A binder for this site on a DUF1652 domain-containing protein from Pseudomonas faces a mixed chemical problem: the helices, strand and loops there set nonpolar side chains beside charged ones, and covering either kind means displacing water.

Target sequence: MTLTTGDISRLFEIYMPAYACEASRMADGTVTLQFINKANRDVVTLPSLPTVQLSSAPAIKKLSKSLNEEFAVAIARRGVGA

Starting antibody Fv: VH: QVQLVQSGAEVKKPGSSVKVSCKASGGSSYIPDIHWVRQAPGQGLEWMGEIRPLYRSTDYNQRFKGRVTITADESTSTAYMELSSLRSEDTAVYYCARSFVYRIGSPLFIWGQGTLVTVSS VL: DIVMTQTPLSLSVTPGQPASISCRSSQSLLDSNGNTLLHWYLQKPGQSPQLLIYEVSNRDSGVPDRFSGSGSGTDFTLKISRVEAEDVGVYYCMQSIQAPPTFGQGTKLEIK

Computed backbone of the complex, before any changes:
Amino acid sequence: MTLTTGDISRLFEIYMPAYACEASRMADGTVTLQFINKANRDVVTLPSLPTVQLSSAPAIKKLSKSLNEEFAVAIARRGVGA
Amino acid sequence: QVQLVQSGAEVKKPGSSVKVSCKASGGSSYIPDIHWVRQAPGQGLEWMGEIRPLYRSTDYNQRFKGRVTITADESTSTAYMELSSLRSEDTAVYYCARSFVYRIGSPLFIWGQGTLVTVSS
Amino acid sequence: DIVMTQTPLSLSVTPGQPASISCRSSQSLLDSNGNTLLHWYLQKPGQSPQLLIYEVSNRDSGVPDRFSGSGSGTDFTLKISRVEAEDVGVYYCMQSIQAPPTFGQGTKLEIK
């Protein structure tokens, strides 16, 4: 069963509750994810992701962990003076 | 604190290969873009290539004509760069550097400590 | 490949005085999203390069405010308002709009 973009968005929001997530299906079958940080409204877009990492709840949970780590690095890097 | 830790210095003979590792500390999964940049003694910086694990893609500077192979092992949070058919001109410090998963256009905001590779007969 | 040209290649500055480094690209570094993909790095003696300024004018975390970047299109400038001893090293500009990313030749800054 293929997850809908709605299913994908909801799963990311469960595993990444600091973010809103919008998933959009591209013409080539890839998926674009847009994450909105609920606290500061910063937006990160991951365009045209291969769907293998979005094919199941376990796959999305694994990717969510990696994205949380990556976003945490980006936040820590911005510093107080930005 | 995010760090990139590279494997140690190597001395190689012409015609052989070298494989340099670059381990991201503190991470459990390895999805950031990793670039490889080299610097010959007393010279400037030369980009060699990158790997984008999230997109399952690599890109190489054509100046190396297929001598460079970049890989990543997600289970160990480690990227590798292999340079084959070594020549004396390949003597350099080899750096790994991290950009965000943002498109190739993001800056190289964290650099490894560098790995000296000396190619001598 | 986009050619990045720095001037001067060497700069000797009395402490407390300003310094200015120019970087010129062979084509525009403005992307389709309105971002200009020009970055500055400092390599202190014996160290790895470190990011100073990204996307023309944004200081990286921990970079003192005496460093500033400006420019647009193909012409960019890094300025140090008051040079300190810790600023010694080689400064590189880099474009990241097209593969392969390319660096300027470097500008060595020394204290007089």

Binder residues are labelled VH or VL, and unlabelled residues belong to the target. Numbering runs sequentially along each chain rather than following an antibody scheme. Every structure and effect on binding here comes from computation, not experiment. Each step mutates the baseline, the best design so far.

## Step 1

Problem: VH Phe109 lies against target Val73 and Arg77, with a backbone hydrogen bond to the latter, while VL Asp60 salt-bridges Arg77. Predict how VH Phe109→Asp + VL Asp60→Gln shifts affinity.

Solution: Downward; predicted affinity drops, and the baseline stays. VH Asp109 takes over the salt bridge but leaves Val73, VL Gln60 only grazes Arg77, and VH Arg98 loses its salt bridge to Glu70. The new charge pair probably cannot repay these losses, though neither mutation is tested alone.

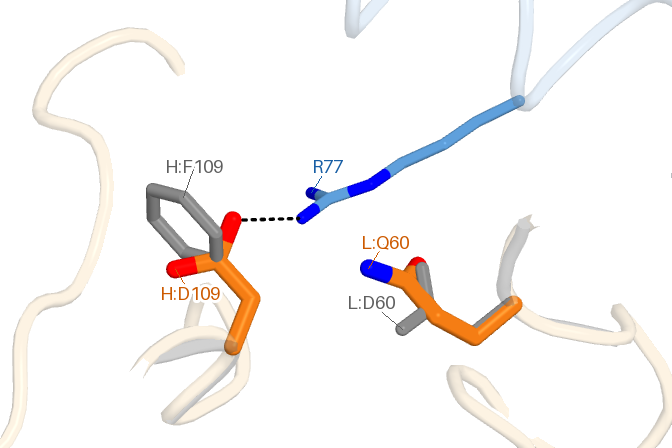
VH Phe109→Asp + VL Asp60→Gln near Arg77, with the old binder overlaid on the new pose, old side chains gray, new ones orange and target residues blue. Each close-up shows one of several predicted models, with close polar atoms joined by dashes; only those that persist from model to model count as bonds in the text.

## Step 2

Problem: VH Val101 meets target Glu70 through packing and a backbone hydrogen bond. Does VH Val101→Ile weaken or strengthen binding?

Solution: Neither; modelled binding is steady, and the mutation is not kept. Isoleucine makes both contacts, so its extra carbon apparently adds little.

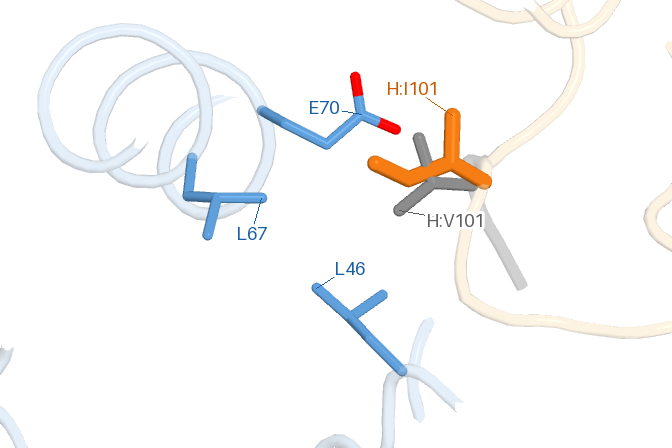
VH Val101→Ile beside target Leu46, Leu67 and Glu70.

## Step 3

Problem: VH Ile31 rests on target Ser66 and Leu67, while VH Tyr102 has no consistent target contact. Is VH Ile31→Val + VH Tyr102→Phe neutral for binding?

Solution: No, it is predicted to be beneficial, and both mutations enter the baseline. VH Val31 makes no lasting contact, but VH Phe102 settles against Val44, Leu46, Glu70, Phe71, Ala74 and Gly81. Neighbouring VH Phe100 gains Glu70, Val80 and Gly81. Without a hydroxyl that is costly to remove from water, the ring plausibly suits this largely nonpolar patch, although the two mutations' effects cannot be separated.

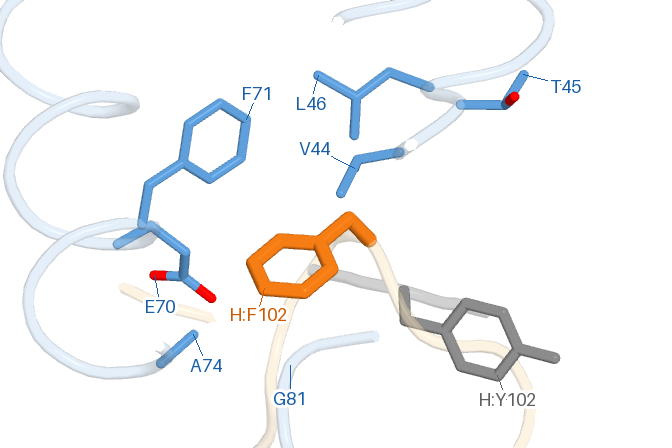
VH Tyr102→Phe among target Val44, Leu46, Glu70, Phe71, Ala74 and Gly81.

## Step 4

Problem: VH Arg103 touches target Val80 and hydrogen-bonds to its backbone. Does VH Arg103→Met reduce the binder's hold?

Solution: No, the computed hold is about the same, and the baseline stands. Methionine finds no stable partner, and VH Phe100 slips from Glu70, Val80 and Gly81, suggesting that these contacts are dispensable.

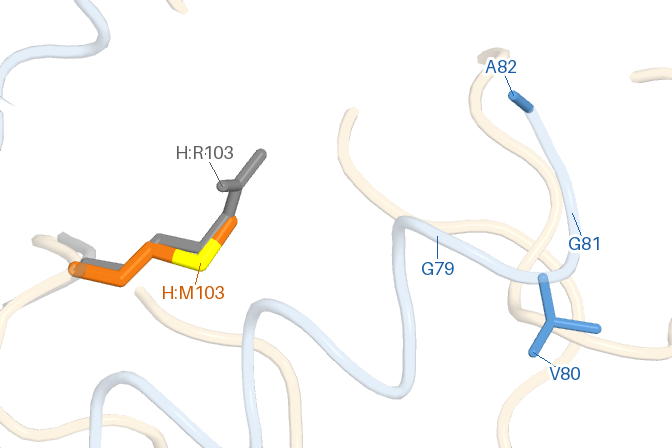
VH Arg103→Met near target Gly79, Val80, Gly81 and Ala82.

## Step 5

Problem: VH Phe109 spans target Val73 and Arg77. Can you tell whether VH Phe109→Asn improves or worsens binding?

Solution: It worsens predicted binding and is dropped. Asparagine retains the packing and backbone hydrogen bond with Arg77 but misses Val73, and VH Val101 loses its hydrogen bond to Glu70. A small polar amide is probably a poor substitute for a ring against valine's methyl groups.

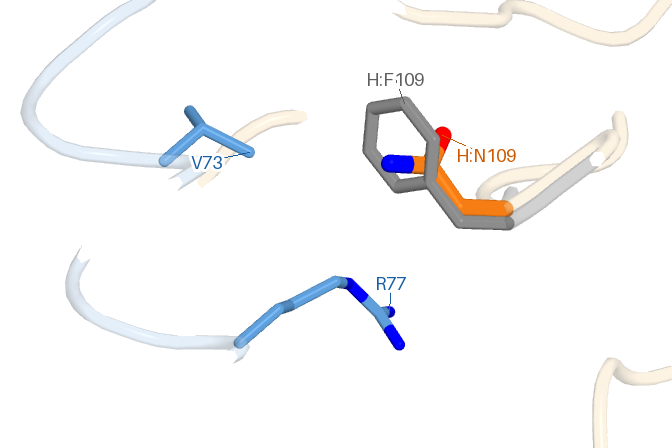
VH Phe109→Asn beside target Val73 and Arg77.

## Step 6

Problem: VL Ser61 leans on target Arg77. What is the verdict on VL Ser61→Thr?

Solution: Neutral; expected binding is essentially unchanged, so serine stays. Threonine hydrogen-bonds to the Arg77 backbone, while VH Phe100 loses touch with Glu70. A new hydrogen bond may gain little when it replaces bonds to water.

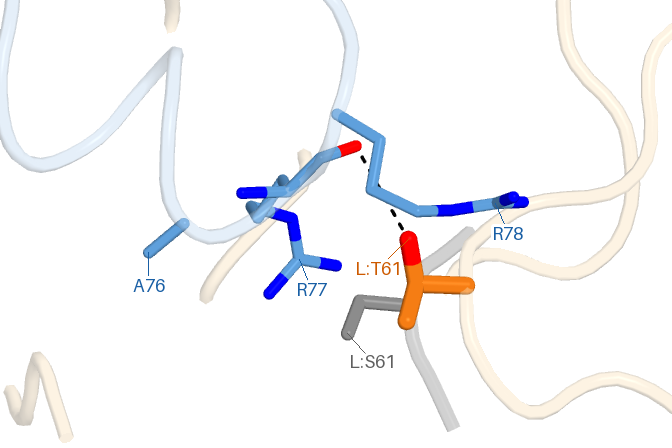
VL Ser61→Thr near target Ala76, Arg77 and Arg78.

## Step 7

Problem: VH Ser106, in CDR-H3, has no persistent target contact. Predict the direction in which VH Ser106→Gly shifts affinity.

Solution: Upward; predicted affinity rises, giving a new baseline. Glycine makes no contact either, while VH Phe100 and VH Phe102 lose Gly81 and VH Arg103 loses its hydrogen bond to Val80. The contacts do not explain the gain; glycine may let the loop bend more comfortably.

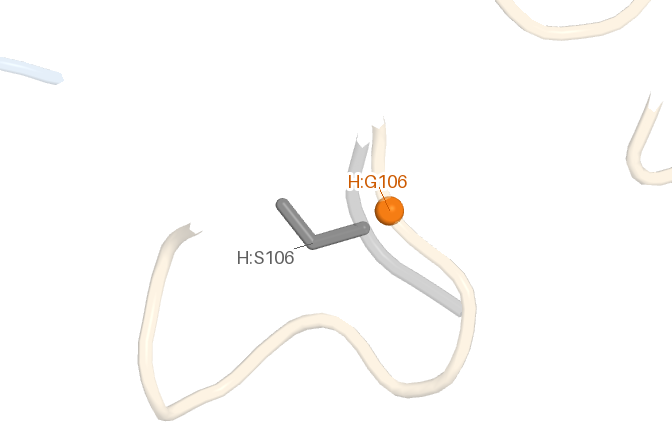
VH Ser106→Gly, with no target residue close enough to draw.

## Step 8

Problem: VH Tyr30, in CDR-H1, lies against target Ser66 and Glu69 and hydrogen-bonds to Glu70. Does VH Tyr30→Phe weaken or strengthen binding?

Solution: Neither; computed binding holds steady, and tyrosine remains. Phenylalanine keeps only the Ser66 contact, which suggests that the hydrogen bond to Glu70 is not essential.

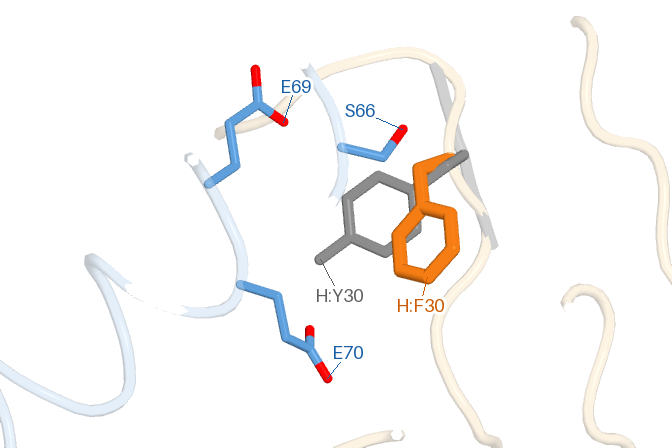
VH Tyr30→Phe beside target Ser66, Glu69 and Glu70.

## Step 9

Problem: VH Ser28 hydrogen-bonds to target Glu69, and VH Arg56 brushes Val52 and Gln53. Is VH Ser28→Asn + VH Arg56→His a neutral change?

Solution: Yes, it is predicted to be neutral, and neither mutation is kept. VH Asn28 only skims Glu69, and VH His56 lightly touches Pico50, Val52 and Gln53. Both positions seem tolerant, unless opposing effects cancel.

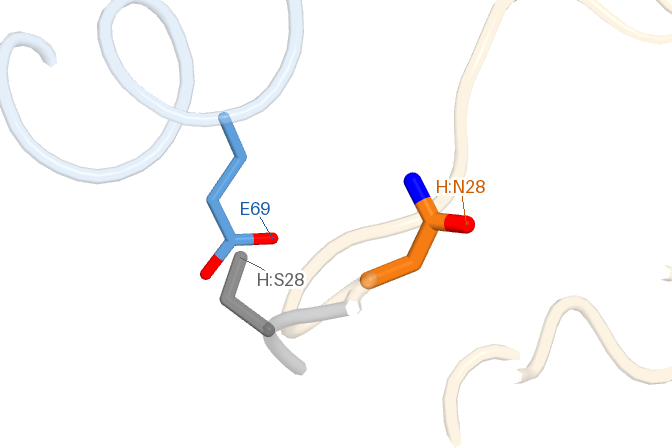
VH Ser28→Asn near target Glu69, with the old binder overlaid on the new pose.

## Step 10

Problem: VH Phe109 covers target Val73 and Arg77. Does VH Phe109→Tyr loosen the binder's hold?

Solution: No, the modelled hold is unaffected, and the baseline stays. Tyrosine preserves both packing contacts and the backbone hydrogen bond, while VL Ser61 gains a backbone hydrogen bond with Arg77. The shared six-membered ring probably does the work.

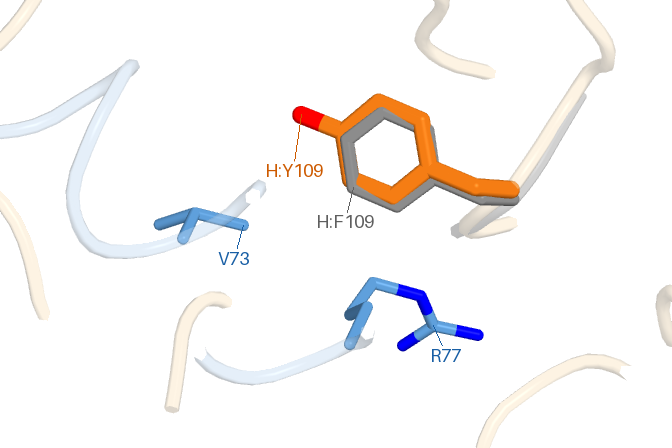
VH Phe109→Tyr beside target Val73 and Arg77.

## Step 11

Problem: VH Tyr30 contacts target Ser66, Glu69 and Glu70, whereas VH Gly106 has no regular target partner. Can you tell whether VH Tyr30→Ala + VH Gly106→Thr improves or worsens binding?

Solution: It worsens computed binding, and both mutations are discarded. VH Ala30 reaches only Ser66, VH Thr106 makes no stable contact, and VH Phe100 and VH Phe102 both lose Glu70. Removing the ring, restricting the loop with a branched residue, or both could be responsible.

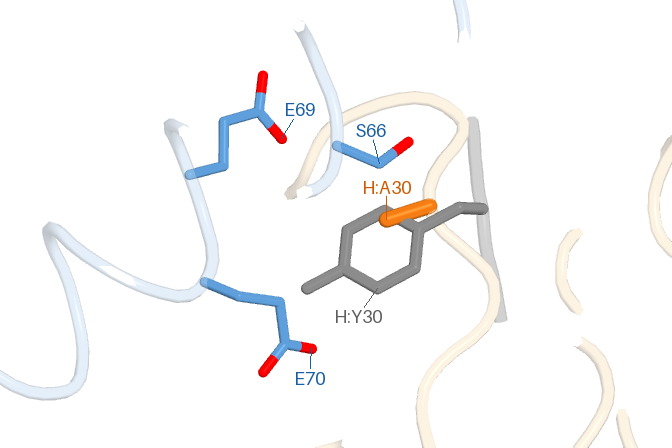
VH Tyr30→Ala near target Ser66, Glu69 and Glu70.

## Step 12

Problem: VH Phe102 nestles against target Val44, Glu70, Phe71 and Ala74, while VH Arg103 sits near the like charge of Arg78. What is the verdict on VH Phe102→Thr + VH Arg103→Gly?

Solution: Unfavourable, with far weaker predicted binding; the baseline stands. Neither new residue holds a target contact. Since VH Arg103 proves replaceable in step 4, losing the ring is the likelier cause, though glycine could also unsettle the loop.

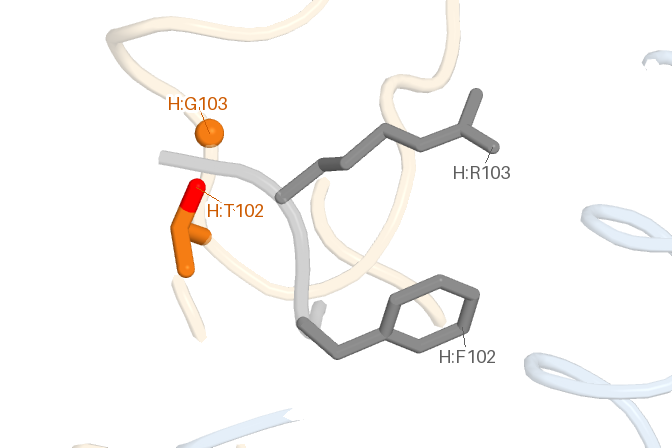
VH Phe102→Thr + VH Arg103→Gly, with the old binder overlaid on the new pose and no target residue near enough to draw.

## Step 13

Problem: VL Asp31, in CDR-L1, makes no sustained target contact. Predict which way VL Asp31→His shifts affinity.

Solution: Upward; affinity is expected to rise, and the mutation joins the baseline. Histidine has no stable contact either, and VL Ser61 leaves Arg77, so the contacts offer no explanation. An indirect effect of removing the negative charge is possible.

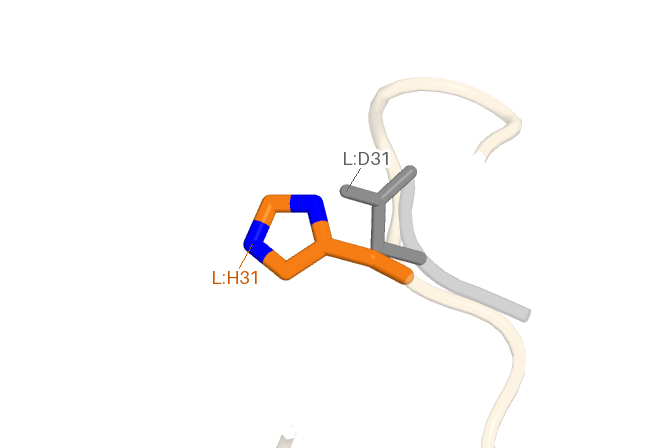
VL Asp31→His, with no target residue within drawing range.

## Step 14

Problem: VH Phe109 now touches target Val80 as well as Val73 and Arg77. Does VH Phe109→His weaken or strengthen binding?

Solution: It greatly weakens modelled binding and is not kept. Histidine retains the Arg77 contacts but loses both valines. VH Val2 also leaves Val73, and VH Ser28 and VH Tyr30 lose their hydrogen bonds to Glu69 and Glu70. Aromaticity alone appears insufficient: this smaller, more polar ring misses Val73, as aspartate and asparagine do.

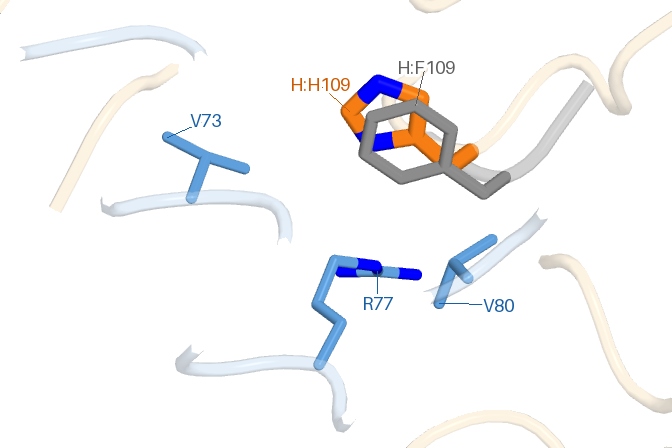
VH Phe109→His beside target Val73, Arg77 and Val80.

## Step 15

Problem: VH Tyr30 rests against target Ser66 and Glu70, hydrogen-bonding to the latter. Does VH Tyr30→Ile reduce the binder's hold?

Solution: Yes, the predicted hold is reduced, so tyrosine stays. Isoleucine touches only Serine's position on the helix, Ser66, and VH Val101 loses Leu46. The tolerated phenylalanine also touches only Ser66, so direct contacts do not explain the difference; a flat ring may fit better than a branched chain.

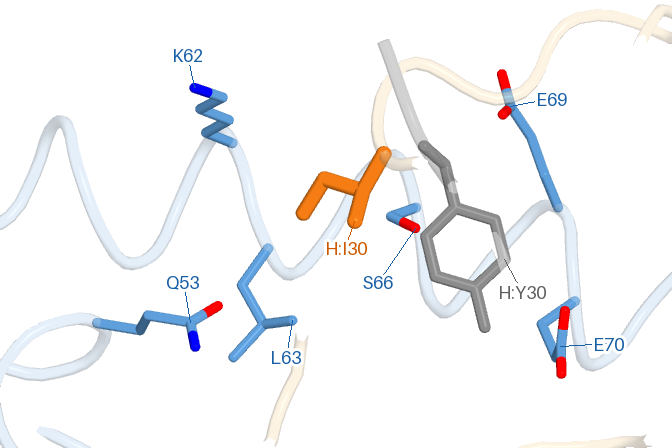
VH Tyr30→Ile among target Gln53, Lys62, Leu63, Ser66, Glu69 and Glu70.

## Step 16

Problem: Framework residue VL Tyr54 lies against target Gly79 and Val80 and hydrogen-bonds to their backbone, while VL Asp60 salt-bridges Arg77. What is the verdict on VL Tyr54→Thr + VL Asp60→Gly?

Solution: Unfavourable; computed binding is much weaker, and the baseline is retained. Both positions lose their target contacts, although VH Ile110 now meets Arg77. Threonine is probably too short to reach the target loop, and glycine offers no charge; each mutation's share of the loss is unknown.

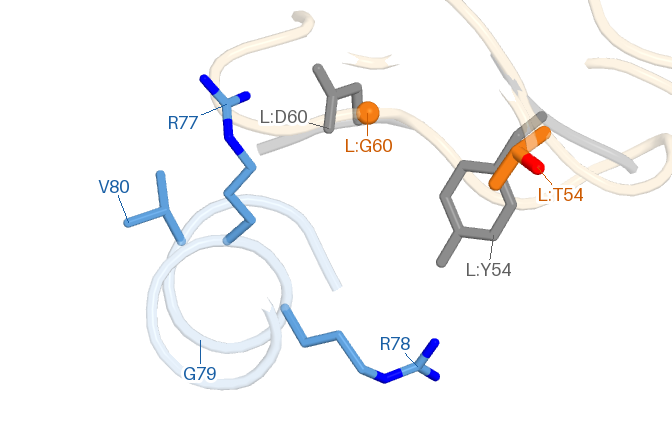
VL Tyr54→Thr + VL Asp60→Gly near target Arg77, Arg78, Gly79 and Val80.

## The resulting design

The best design overall carries VH Ile31→Val + VH Tyr102→Phe + VH Ser106→Gly + VL Asp31→His and is predicted to bind far better than the start.

Final sequence: VH: QVQLVQSGAEVKKPGSSVKVSCKASGGSSYVPDIHWVRQAPGQGLEWMGEIRPLYRSTDYNQRFKGRVTITADESTSTAYMELSSLRSEDTAVYYCARSFVFRIGGPLFIWGQGTLVTVSS VL: DIVMTQTPLSLSVTPGQPASISCRSSQSLLHSNGNTLLHWYLQKPGQSPQLLIYEVSNRDSGVPDRFSGSGSGTDFTLKISRVEAEDVGVYYCMQSIQAPPTFGQGTKLEIK

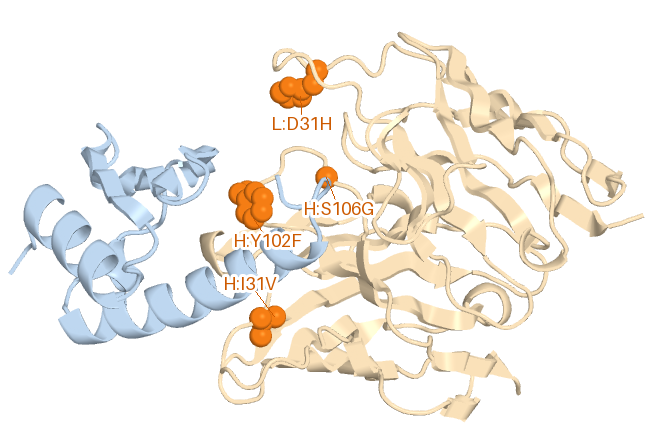
The whole final complex, with the target pale blue, the binder pale orange and side chains that differ from the start as orange spheres.

Against this target, the predictions favour two large hydrophobic rings in CDR-H3: phenylalanine at VH 102, facing Val44, Phe71 and Ala74, and phenylalanine or tyrosine at VH 109, across Val73 and Arg77. They also favour tyrosine or phenylalanine at VH 30, near Ser66. VL Tyr54 and VL Asp60 appear worth keeping as a pair, supplying hydrogen bonds to the target loop and a countercharge for Arg77. Glycine at VH 106 and histidine at VL 31 are preferred despite making no steady contact.

The mutations tried at VH 28, VH 56, VH 101 and VL 61, and methionine at VH 103, make little predicted difference. The changes to avoid are those that replace the interface rings with smaller or much more polar side chains, even when a new salt bridge is on offer.